# Designing a nanobody against a helical face of an Inhibitor I9 domain

This site asks a binder to cover exposed aromatic rings and small aliphatic side chains while also accommodating serines, asparagines and charges of both signs. It lies on a largely helical face of the Inhibitor I9 domain of subtilisin-like protease CPC735_003880 from Coccidioides posadasii. All structures and changes in binding described here were computed, not measured.

Target sequence: RYIVTLKDGITQEDIEYHKSWVASVHRSNLAAATAAGRPRLETEGIRKFFQIHKMNAYSGAFDDQTAEDIRRNPYVKSVTPDRKVYLA

Starting nanobody: QVQLQESGGGLVQAGGSLRLSCTTSGFTNDDYIVSWFRQAPGEEREFVGRIILLTDSTRYADSVKGRFTISRDNAKNTFYLQMNSLKTEDTAVYYCAAHNPRTGETYWGQGTQVTVSS

Residues are numbered sequentially along each chain, not by an antibody scheme. In the starting model, the nanobody's CDR1 and CDR3 met the target helix bearing Y17, W21, S24 and V25, and framework F47 lay farther along it, on target A31 and A32. CDR2 spanned the gap from that helix to the target stretch between D63 and P74. Each trial made one substitution in the running best and was compared with it.

## The periphery

Trial 1, T106D in CDR3, left predicted affinity about the same and was not kept. Neither threonine nor aspartate held a lasting contact with the target, so the added charge probably had little to act on.

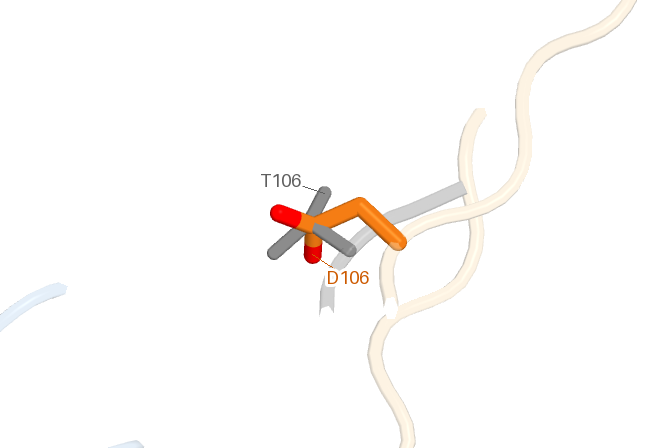
T106D, with the old side chain gray and the new one orange; target residues, blue in close-ups, are too distant to appear here. Each close-up shows one of several predicted models, with close polar atoms joined by dashes; the text follows the consensus of the predictions, so the two can differ.

In trial 2, R59T in CDR2 had an essentially neutral predicted effect, and arginine stayed. It had hydrogen-bonded to target N29, paired with D63 and rested on A32 and Q65, whereas threonine only touched Q65. New hydrogen bonds from binder R50 to target S28 and from the binder's T55 backbone to target R72 may have compensated.

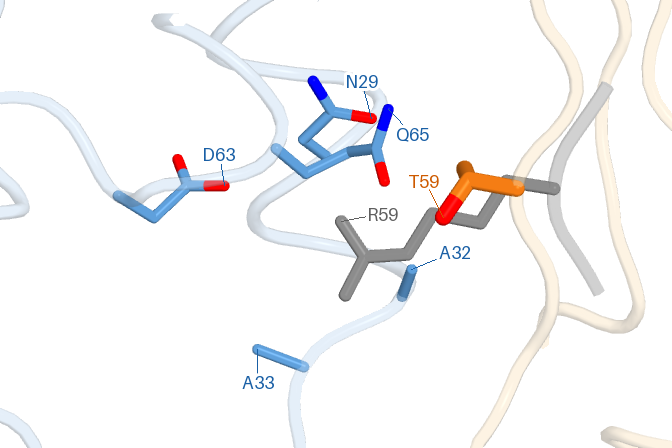
R59T beside target N29, A32, D63 and Q65.

## Around target W21 and S24

Trial 3 introduced H99N in CDR3. The modelled interaction got stronger, and this design became the running best. Asparagine preserved histidine's hydrogen bond to target S24, while the backbone of binder P101 gained one to target S20. The smaller side chain may have let the loop settle better, although the same backbone bond had appeared without benefit in trial 1.

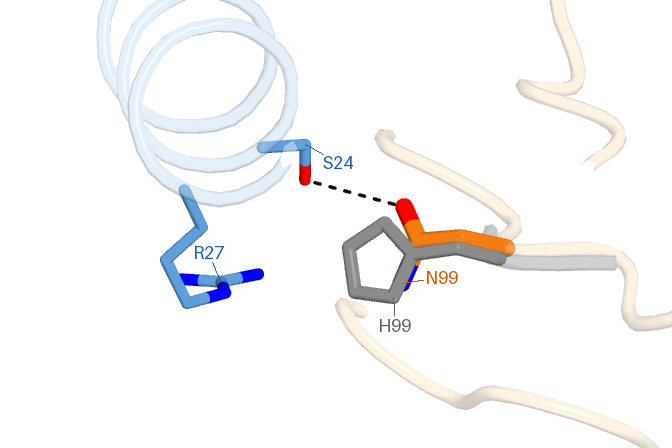
H99N with target S24 and R27.

With L54F in CDR2, trial 4 weakened the modelled interaction. Leucine had sat against target W21 and P74, and phenylalanine reached Y17 and N73 as well. Among other shifts, however, binder S57 lost its hydrogen bond to target D69, suggesting that the ring made room for itself by displacing the loop.

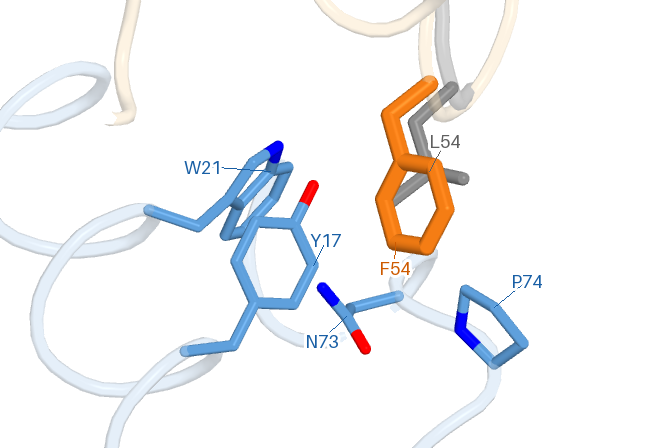
L54F among target Y17, W21, N73 and P74.

The neighbouring substitution T55I, in trial 5, was expected to enhance affinity and was carried forward. Isoleucine retained threonine's contacts with target W21 and R72, added packing against D69, and hydrogen-bonded to R72 through its backbone. A larger nonpolar surface plausibly suited the tryptophan ring and the carbon portions of the charged side chains. The gain came even though binder R59 lost its salt bridge to target D63.

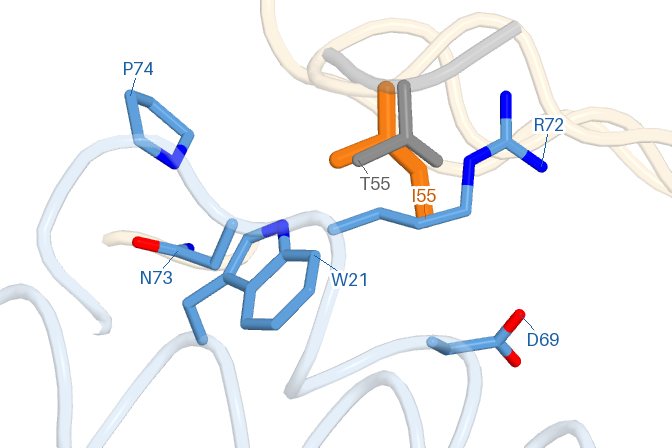
T55I with target W21, D69, R72 and P74.

Trial 6 tested P101L in CDR3, and the predicted effect was strongly negative. Like proline, leucine lay on target W21 and made a backbone hydrogen bond to S20, so the local contacts did not explain the drop. Proline's ring may have fixed a useful loop shape. Without it, contacts were lost elsewhere, including binder I33 with target S24 and binder F47 with target A31.

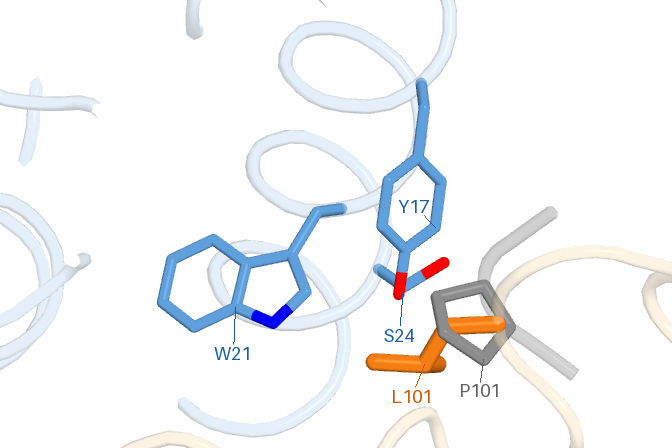
P101L facing target Y17, W21 and S24.

I33F in CDR1 made the modelled interaction much weaker in trial 7. Both side chains covered target S24 and V25, but with phenylalanine, binder I52 parted from target V25 and D69, and binder R50 lost its hydrogen bond to target N29. The rigid ring probably held CDR2 away from its partners.

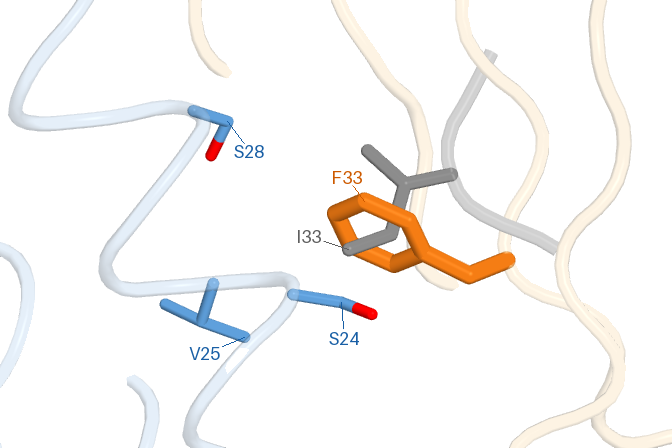
I33F against target S24, V25 and S28.

## The charged patch and the adjacent helix

Trial 8, S57N in CDR2, produced no appreciable change in predicted affinity and was set aside. Serine had hydrogen-bonded to target D69, and asparagine bonded to both D69 and R72. The extra bond may have done little more than replace one with water.

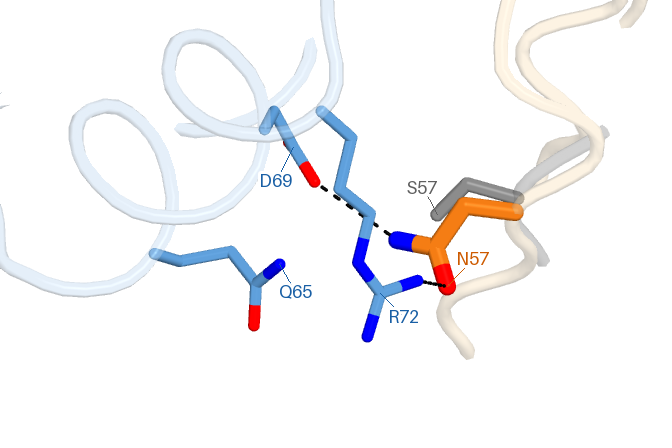
S57N near target Q65, D69 and R72.

In trial 9, I33M was expected to reduce affinity. Methionine stayed on target S24 but exchanged V25 for S28, and binder I52 again lost contact with target D69. Together with the phenylalanine result, this suggested that compact, branched isoleucine fitted the helix better than longer side chains, whether rigid or flexible.

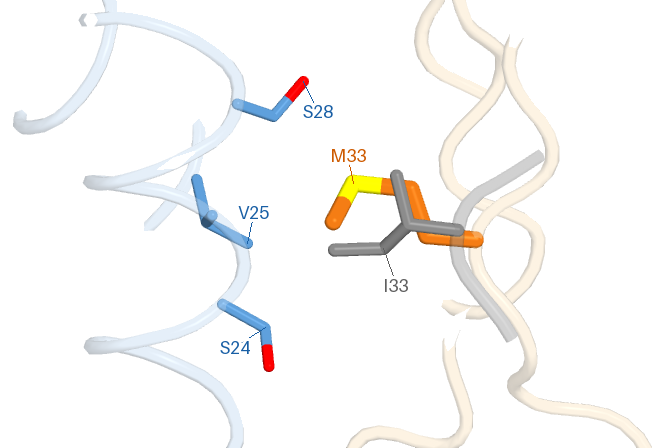
I33M alongside target S24, V25 and S28.

The modelled interaction weakened sharply with P101Y in trial 10. Tyrosine hydrogen-bonded to target Y17 and spread over Y17, W21 and S24, but the backbone bond that proline had made to target S20 disappeared. Since leucine had kept that bond and also fared badly, added bulk or lost rigidity was the likelier common cause.

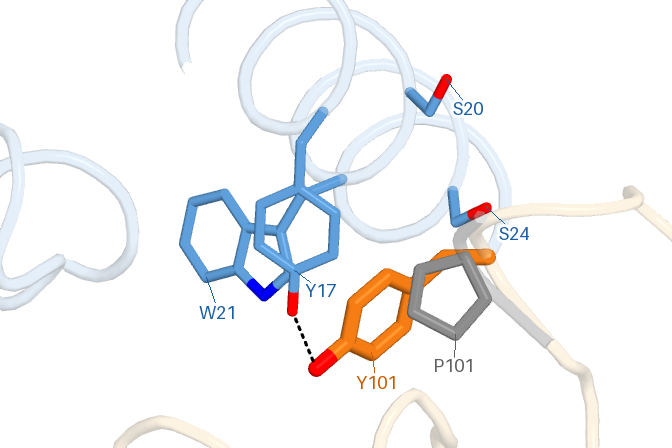
P101Y with target Y17, S20, W21 and S24.

Trial 11 introduced S57K, with a negative predicted effect. Lysine replaced serine's hydrogen bond to target D69 with a salt bridge, but it also lay against target R72, bringing two positive charges together. That repulsion may have outweighed the attraction to the aspartate.

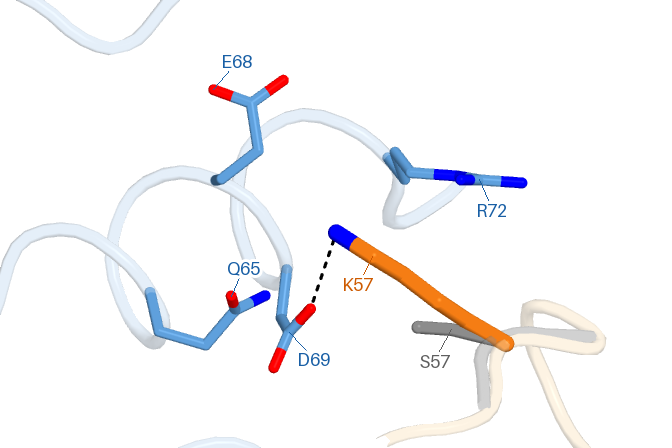
S57K among target Q65, E68, D69 and R72.

## The loops near target Y17

D31Y in CDR1, trial 12, was expected to reduce affinity substantially. Aspartate had both touched target Y17 and hydrogen-bonded to it. Tyrosine contacted Y17 and W21 without that bond, and although binder R102 now bonded to target Y17, binder F47, I52 and R59 each lost a contact. A small hydrogen-bond acceptor seemed to suit this edge better than another ring.

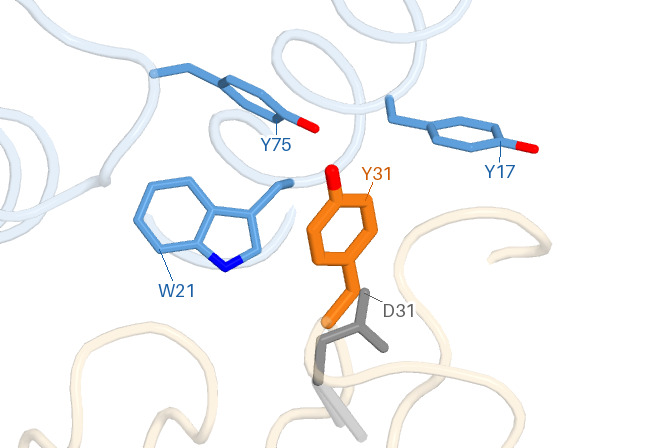
D31Y beside target Y17, W21 and Y75.

Predicted affinity hardly moved with D30N in trial 13, and the running best stood. Neither side chain engaged the target steadily, which probably explains why removing this CDR1 charge mattered so little.

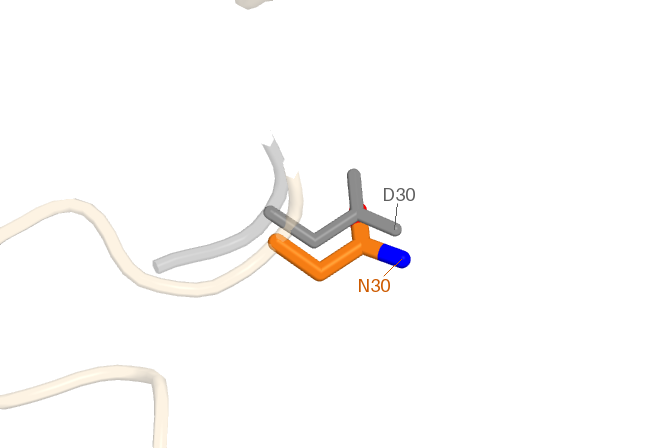
D30N, with no target residue near enough to be drawn.

In trial 14, P101H had a large negative predicted effect. Histidine contacted target Y17, S20 and W21 and hydrogen-bonded to Y17 and the W21 backbone, while giving up proline's backbone bond to S20. Aliphatic, aromatic and polar replacements had now all fallen far short, pointing to proline's compact shape or backbone constraint as the property that mattered.

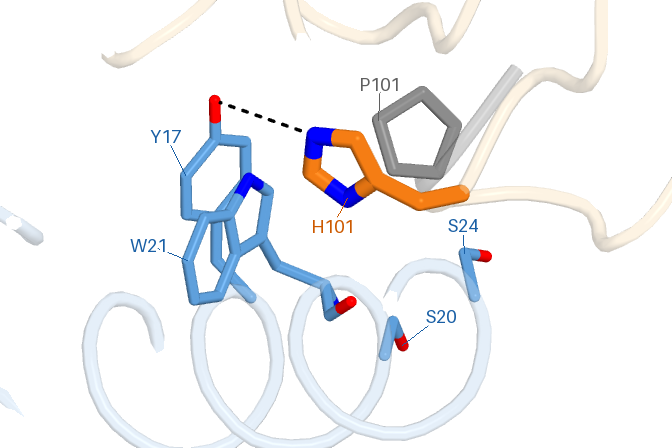
P101H against target Y17, S20, W21 and S24.

## CDR2 opposite target D69

R50S weakened the modelled interaction in trial 15. Arginine had linked two target helices through a hydrogen bond to N29 and a salt bridge to D69, whereas serine bonded only to S28. Binder R59 took over the pairing with target D69, but apparently could not make up for the lost link.

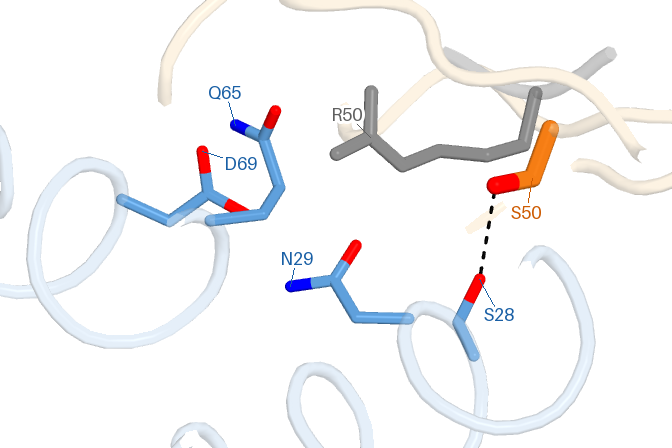
R50S with target S28, N29, Q65 and D69.

Trial 16, I52R, was expected to reduce affinity greatly. Isoleucine had nestled among target W21, V25 and D69. The arginine variant could not be placed reliably on the target, so its contacts are unknown. A long, charged side chain may have been too costly to bury in this largely nonpolar spot.

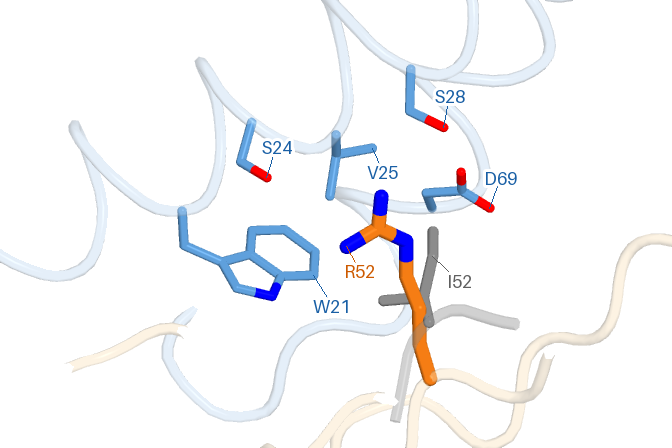
I52R with target W21, S24, V25, S28 and D69.

For S57Q in trial 17, the predicted effect was slightly positive, and the substitution was kept. Glutamine gave up serine's hydrogen bond to target D69 and lay against R72 instead. Being longer than asparagine and lacking lysine's charge, it may have gained that packing without repulsion.

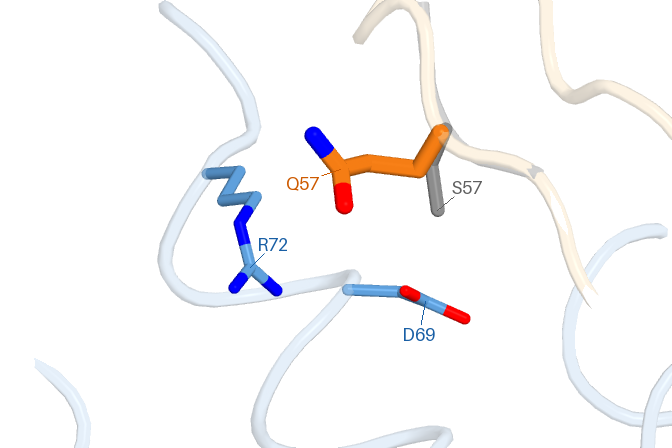
S57Q next to target D69 and R72.

## The whole interface

The best design overall combined H99N, T55I and S57Q. Its modelled interaction was much stronger than that of the starting nanobody, although the interface was predicted with only moderate confidence.

Final nanobody: QVQLQESGGGLVQAGGSLRLSCTTSGFTNDDYIVSWFRQAPGEEREFVGRIILLIDQTRYADSVKGRFTISRDNAKNTFYLQMNSLKTEDTAVYYCAANNPRTGETYWGQGTQVTVSS

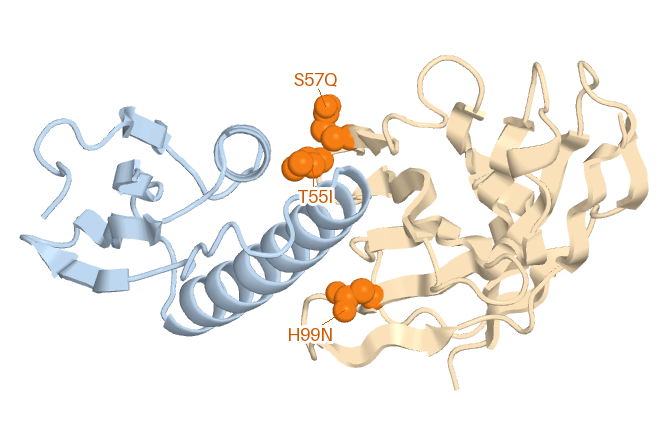
The final complex, with the target pale blue, the binder pale orange and the side chains changed by H99N, T55I and S57Q as orange spheres.

The predictions favored a core of compact nonpolar side chains over target W21 and V25, supplied by binder I33, I52, L54, I55 and P101. Around it, they favored well-placed polar groups: binder D31 at target Y17, binder N99 at target S24, and the long reach of binder R50 between target N29 and D69. Beside target R72, a neutral glutamine at binder position 57 had a slight edge. Binder positions 30, 59 and 106 each tolerated the one substitution tried.

On the binder, the predictions argued against replacing P101, lengthening I33, shortening R50, placing aromatic rings at positions 31, 33 or 54, and adding positive charge at 52 or 57, even with target D69 close by. Larger side chains often touched more of the target while lowering predicted affinity, so the models favored added contact mainly where it left the neighbouring core contacts in place.